# Mutating an antibody Fv against the phosphocarrier protein HPr

The target, HPr from Bacillota: MTSKKYVIKNTIGLHARPAALFVKKAAEFESKIKVVKDDKEADAKSIISIMALGAVKGAEIVINANGDDSESAVEALVELLDSFAE

The starting antibody Fv: VH: QVQLVQSGAEVKKPGASVKVSCKASGYTFTDYGIHWVRQAPGQGLEWVGWIDPESGKPFYAQKFRGRVTMTRDTSISTAYMELSRLRSDDTAVYYCARAIDFEEPFALGYWGRGTLVTVSS VL: QAVLTQPPSVSGAPGQRVTISCTGSSSNGFARYDVHWYQQLPGTAPKLLIYGNNERPSGVPDRFSGSKSGTSASLAITGLQAEDEADYYCQSFDYIILAAVFGGGTQLTVL

The site was largely helical, with a nonpolar patch formed by HPr Ala16, Ala20, Val23, Ile47, Ile48 and Met51. It also took in the positively charged HPr Arg17 and Lys24 and a loop bearing Thr11, Ile12 and His15. Antibody residues are marked VH or VL and numbered sequentially along each chain. All structures and binding effects here were computed, and would need experiments to confirm them.

1. The VH Ile51Val + VL Leu98Phe variant, modelled with HPr, was seemingly a far weaker binder than the starting Fv. VH Ile51 in CDR-H2 had only grazed HPr Ile48, and VL Leu98 in CDR-L3 had brushed HPr His15, Met51 and Ala52. No reliable binding arrangement emerged, a loss these light contacts did not explain. The starting Fv remained the parent sequence.

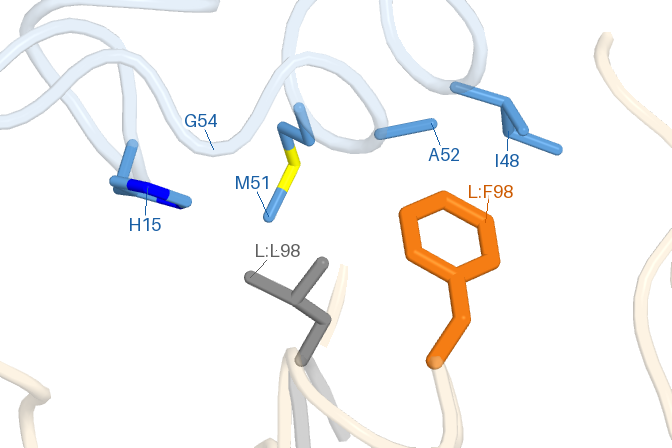
VL Leu98Phe is shown near HPr His15, Met51 and Ala52, with the old side chain gray, the new one orange and target residues blue. Throughout, dashed lines are the polar contacts of just the one model drawn; the text goes by what most predictions agree on, which may be fewer bonds.

2. With VH Phe102Leu + VH Glu104Arg, the antibody was predicted to grip HPr far worse. In CDR-H3, the phenylalanine had rested against HPr Ala20, Val23 and Ile47, while the glutamate formed a salt bridge with HPr Arg17. The variant could not be placed with confidence and was dropped. Reduced nonpolar coverage and repulsion between arginines were both plausible causes.

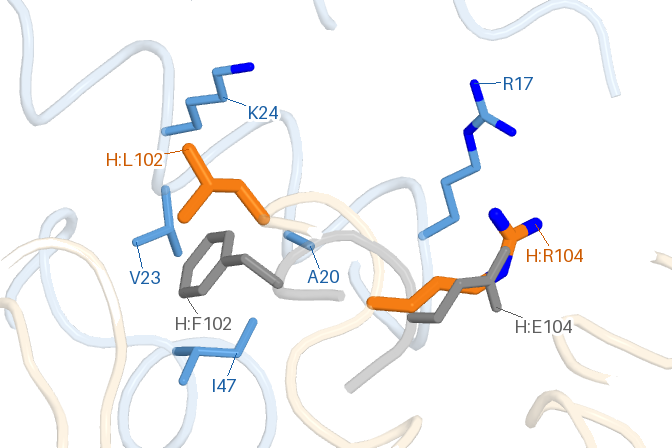
VH Phe102Leu + VH Glu104Arg are shown with HPr Arg17, Ala20, Val23 and Ile47.

3. According to the structural model, VH Gly33Ala + VL Arg32His increased binding. VH position 33, in CDR-H1, made no lasting target contact before or after. In CDR-L1, histidine lay against HPr Thr11 and Ile12, as arginine had. The contacts thus left the gain unexplained, though alanine may have stiffened its loop. Both mutations entered the parent sequence.

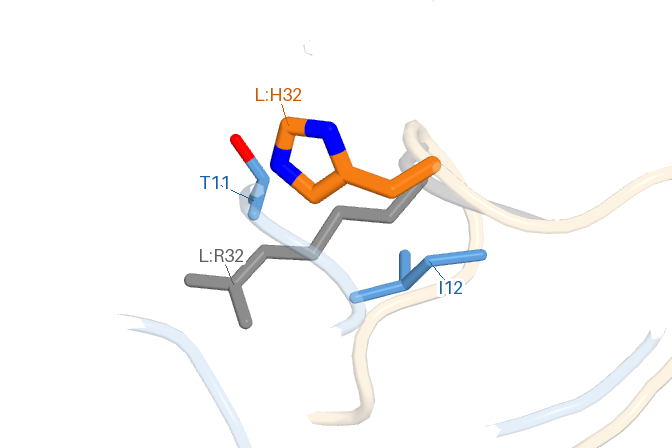
VL Arg32His is shown beside HPr Thr11 and Ile12.

4. VH Pro105Leu + VL Phe93Leu was expected to lower affinity sharply. The new VH leucine kept proline's contacts with HPr Ala16, Ala20 and Ile47. However, VL Phe93 had pressed against HPr His15 and Met51, whereas its replacement only skimmed Ala16 and Met51. VH Phe102 also lost HPr Val23. New contacts elsewhere apparently could not offset the loss of an aromatic ring, a rigid proline or both, and the pair was discarded.

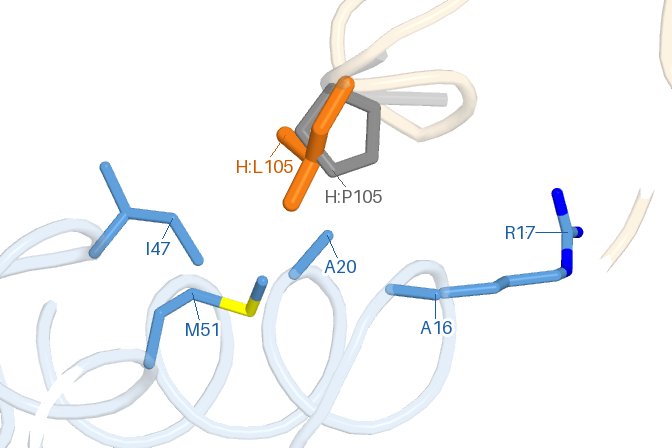
VH Pro105Leu is shown among HPr Ala16, Ala20, Ile47 and Met51.

5. In the modelled complex, VH Pro105Leu + VL Leu98Tyr appeared to bind much more weakly. VH Leu105 again preserved proline's contacts, so any cost there may have involved loop shape. VL Tyr98 still met HPr His15 but exchanged Ala52 for Gly54, while VH Trp50 lost HPr Ile47 and VL Tyr95 lost HPr Val56. Neither mutation was kept.

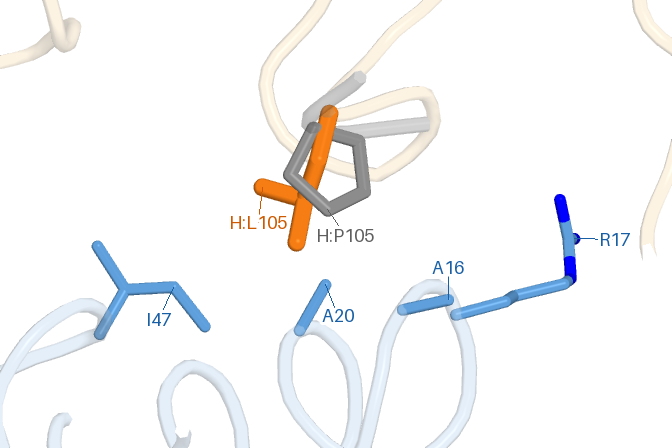
VH Pro105Leu is shown with HPr Ala16, Arg17, Ala20 and Ile47.

6. With VH Ser55Asp + VH Pro58Thr, the predicted grip on HPr improved. In CDR-H2, the serine had lacked a stable target partner, but aspartate formed a hydrogen bond with HPr Ser46. VH position 58 stayed in marginal contact with HPr Ile48. A carboxylate is a good acceptor for a serine hydroxyl, making the new bond a plausible contributor, although neither mutation was tested alone. Both joined the parent sequence.

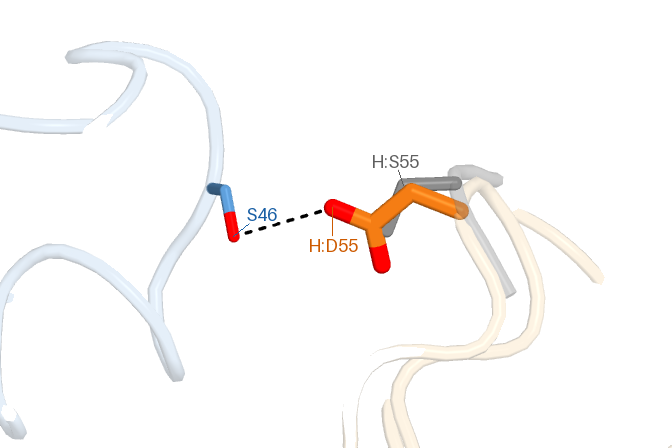
VH Ser55Asp is shown beside HPr Ser46.

7. The model indicated that VH Ile100Pro + VH Phe106Gly greatly decreased binding. VH Phe106 had leaned on HPr Met51, a favorable pairing of ring and sulfur that glycine could not supply. VH position 100 had no steady target contact in either form. VH Asp52 gained a hydrogen bond to HPr Ser46, but VH Glu103 lost its salt bridge to HPr Lys24, suggesting that CDR-H3 had shifted. The parent sequence stood.

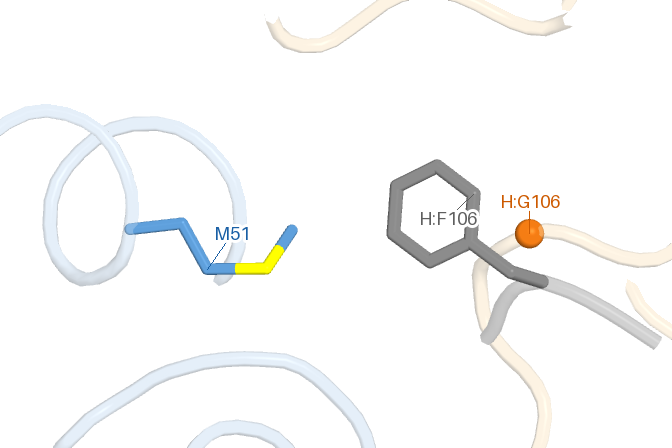
VH Phe106Gly is shown beside HPr Met51.

8. VH Glu104Lys + VL Tyr33Trp was expected to reduce affinity substantially. Lysine gave up the salt bridge with HPr Arg17, as would be expected of a like charge, and found no other partner. In CDR-L1, tryptophan retained tyrosine's contacts with HPr His15 and Ala16 but lost Ile12. The bond from VH Asp55 to HPr Ser46 also disappeared, and the variant was set aside.

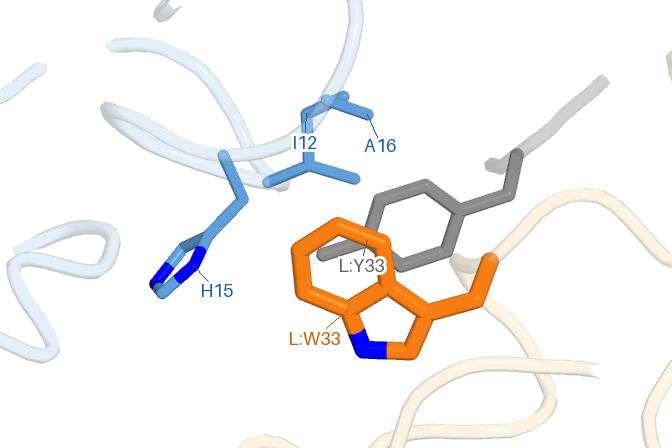
VL Tyr33Trp is shown with HPr Ile12, His15 and Ala16.

9. The VH Phe102Trp + VL Tyr33Trp variant was, as modelled, a far weaker binder. This time VL Trp33 kept all of tyrosine's partners. VH Phe102 had covered HPr Ala20 and Val23, whereas the larger ring lay on Ala20, Leu21 and Lys24. It may have crowded VH Glu103, which lost its salt bridge to that lysine. VH Asp55 again parted from HPr Ser46, and the parent sequence was retained.

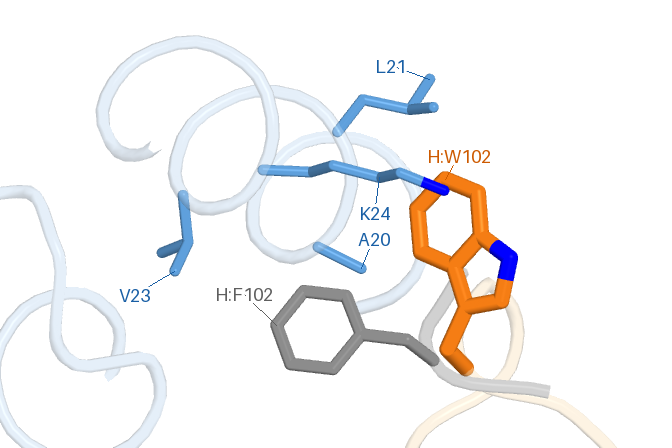
VH Phe102Trp is shown with HPr Ala20, Leu21, Val23 and Lys24.

10. With VL Gly29Ile + VL Tyr95Gly, the antibody was computed to hold HPr more tightly. VL position 29 made no persistent target contact with either residue. VL Tyr95 had rested on HPr Val56, while glycine merely grazed HPr His15. Direct contacts did not account for the gain, which might have come from how the light-chain loops settled. Both mutations were carried forward.

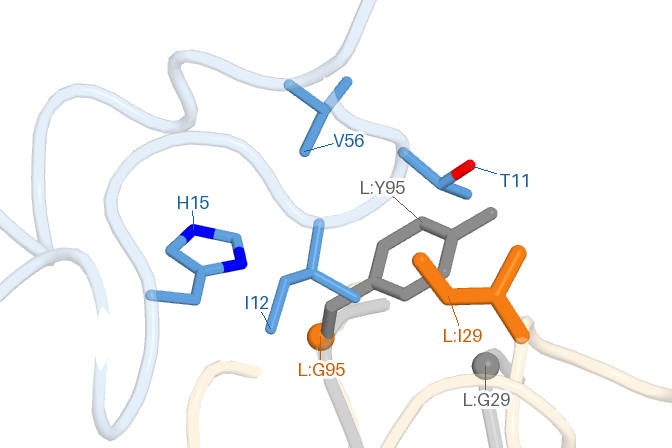
VL Gly29Ile + VL Tyr95Gly are shown with HPr Thr11, Ile12, His15 and Val56.

11. According to the model, VH Pro105Lys + VL Tyr33Asn weakened binding severely. The proline had sat against HPr Ala16 and Ala20, and the tyrosine had covered HPr Ile12 and His15 while hydrogen bonding to the latter. No dependable complex was obtained, so the pair was dropped. A charge facing nonpolar alanines could have been responsible, as could the missing aromatic ring.

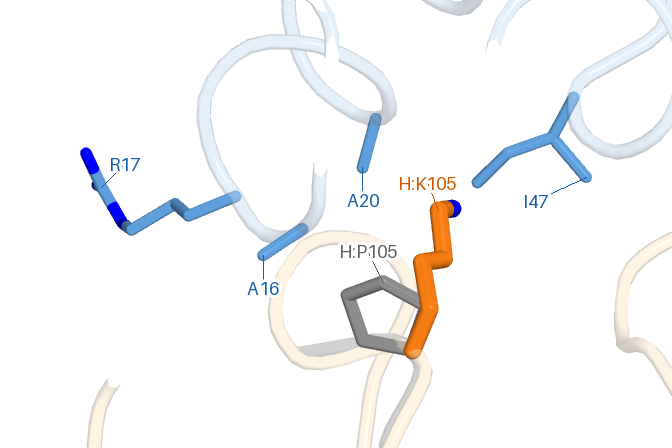
VH Pro105Lys is shown overlaid on the parent's pose, near HPr Ala16, Arg17, Ala20 and Ile47.

12. VH Asp55Glu + VH Phe102Pro was expected to cost a great deal of affinity. Glutamate, one carbon longer than aspartate, lost the hydrogen bond to HPr Ser46 and approached the like-charged HPr Asp43. Proline scarcely reached HPr Ala20, where phenylalanine had spanned Ala20, Val23 and Lys24. Repulsion and lost packing may both have mattered, and neither mutation was kept.

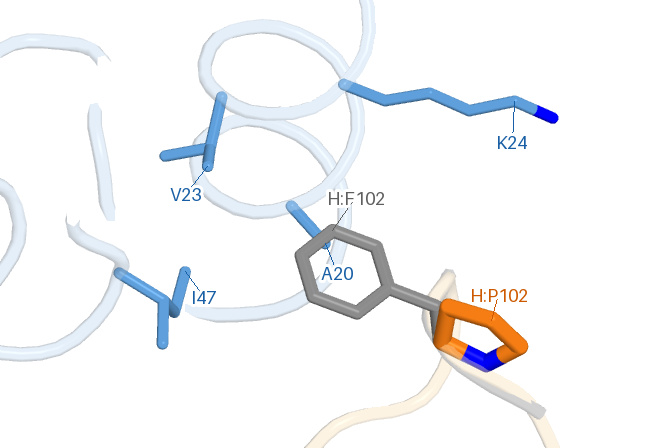
VH Phe102Pro is shown with HPr Ala20, Val23, Lys24 and Ile47.

13. Modelled against HPr, the VH Phe102Met + VH Phe106Leu variant seemed a much weaker binder. Methionine gave up HPr Val23 and Lys24 and only brushed Ala20, suggesting that a flexible chain was a poor substitute for a flat ring. VH Leu106 kept HPr Met51 and added Ala16, but VH Trp50 lost HPr Ile47 and VH Asp55 lost HPr Ser46. The parent sequence was unchanged.

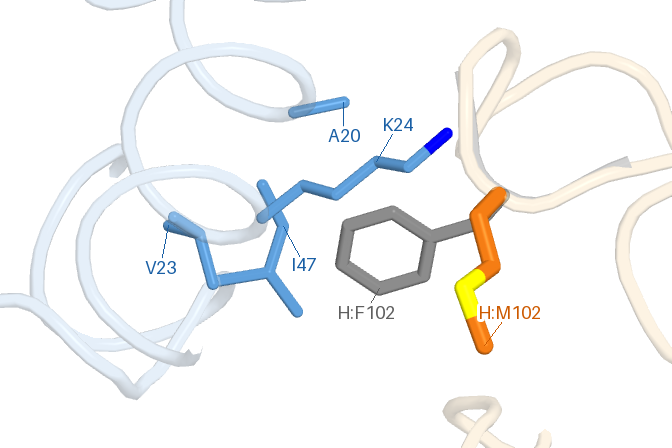
VH Phe102Met is shown with HPr Ala20, Val23, Lys24 and Ile47.

14. With VL Tyr33Ala + VL Gly95Tyr, the predicted grip was about the same. Alanine abandoned the packing against HPr Ile12 and His15, along with the hydrogen bond. The restored VL Tyr95 reached both of those residues and HPr Val56, while VL Leu98 lost HPr Ala52. One tyrosine may therefore have stood in for the other from a different loop. The swap was not adopted.

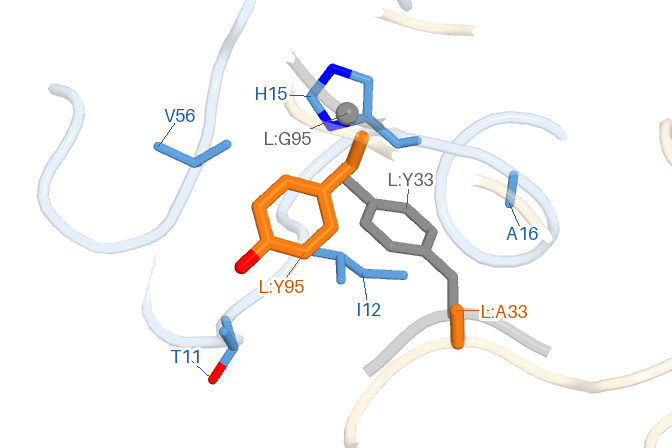
VL Tyr33Ala + VL Gly95Tyr are shown with HPr Ile12, His15, Ala16 and Val56.

15. In the structural model, VH Ala33Leu + VH Phe102Glu decreased binding drastically. The alanine had made no stable target contact, while the phenylalanine had lain across HPr Ala20, Val23 and Lys24. The variant had no trustworthy placement and was discarded. Glutamate probably suited this mostly nonpolar surface poorly despite the nearby lysine, and leucine may have crowded neighboring antibody loops.

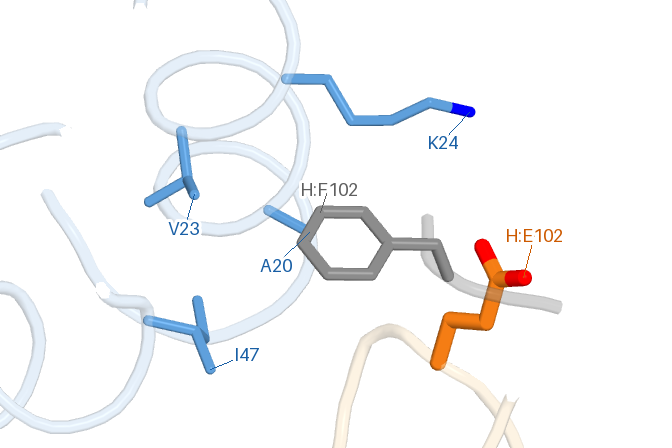
VH Phe102Glu is shown with HPr Ala20, Val23, Lys24 and Ile47.

16. VH Phe106Ile + VL Tyr33Phe was expected to lower affinity greatly. Isoleucine, though nonpolar, failed to maintain the contact with HPr Met51. VL Phe33 still covered HPr Ile12 and His15 and added Ala16, but lacked the hydroxyl for a hydrogen bond to His15. Other losses, including those between VH Trp50 and HPr Ile47 and between VH Asp55 and HPr Ser46, suggested a wider disturbance. Neither mutation was retained.

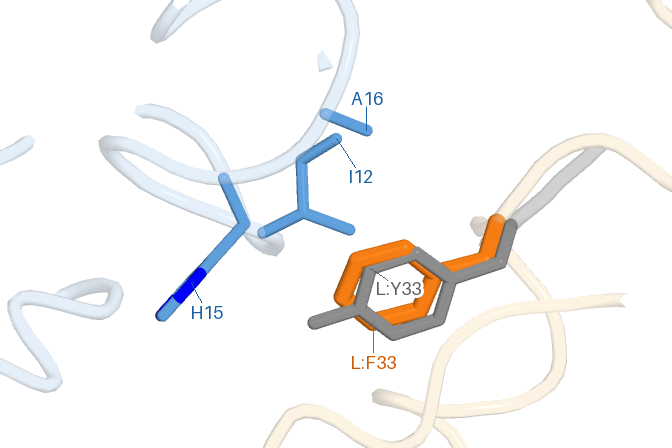
VL Tyr33Phe is shown with HPr Ile12, His15 and Ala16.

The best design overall was variant 10, which was predicted to bind far better than the starting Fv and had a confidently modelled interface. It carried VH Gly33Ala + VH Ser55Asp + VH Pro58Thr + VL Gly29Ile + VL Arg32His + VL Tyr95Gly.

Its sequence: VH: QVQLVQSGAEVKKPGASVKVSCKASGYTFTDYAIHWVRQAPGQGLEWVGWIDPEDGKTFYAQKFRGRVTMTRDTSISTAYMELSRLRSDDTAVYYCARAIDFEEPFALGYWGRGTLVTVSS VL: QAVLTQPPSVSGAPGQRVTISCTGSSSNIFAHYDVHWYQQLPGTAPKLLIYGNNERPSGVPDRFSGSKSGTSASLAITGLQAEDEADYYCQSFDGIILAAVFGGGTQLTVL

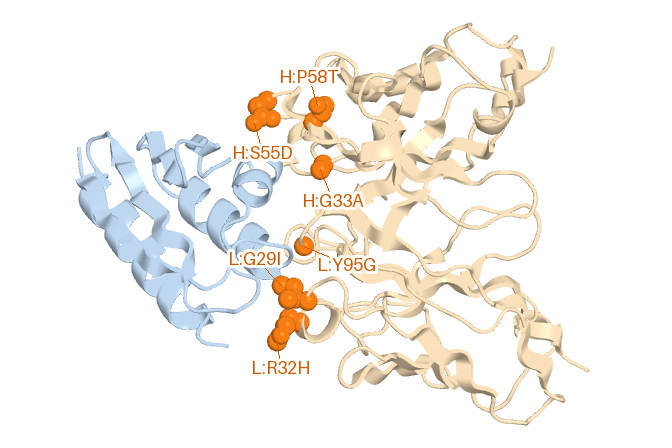
The whole final complex is shown with HPr pale blue, the antibody pale orange and side chains that differ from the start as orange spheres.

The predictions favored a nonpolar core with closely fitted shapes. VH Phe102 lay across HPr Ala20, Val23 and Lys24, VH Pro105 against HPr Ala16 and Ala20, VH Phe106 on HPr Met51, and VH Trp50, which was never varied, over HPr Ile47, Ile48 and Met51. VL Tyr33, Phe93 and Leu98 surrounded HPr His15, with VL His32 on HPr Thr11 and Ile12. A tyrosine over HPr Ile12 and His15 seemed useful, whether supplied from VL position 33 or 95.

Around this core, the predictions favored acidic side chains: VH Glu103 facing HPr Arg17 and Lys24, VH Glu104 facing HPr Arg17, and the short VH Asp55 at HPr Ser46. They argued against positive charge at VH 104 or 105, a longer acid at VH 55, and replacing the rings at VH 102, 105 or 106, even with other nonpolar residues. Because every variant carried two mutations, these preferences for individual positions remained inferences. Each predicted gain left CDR-H3 intact and came from the loops around it.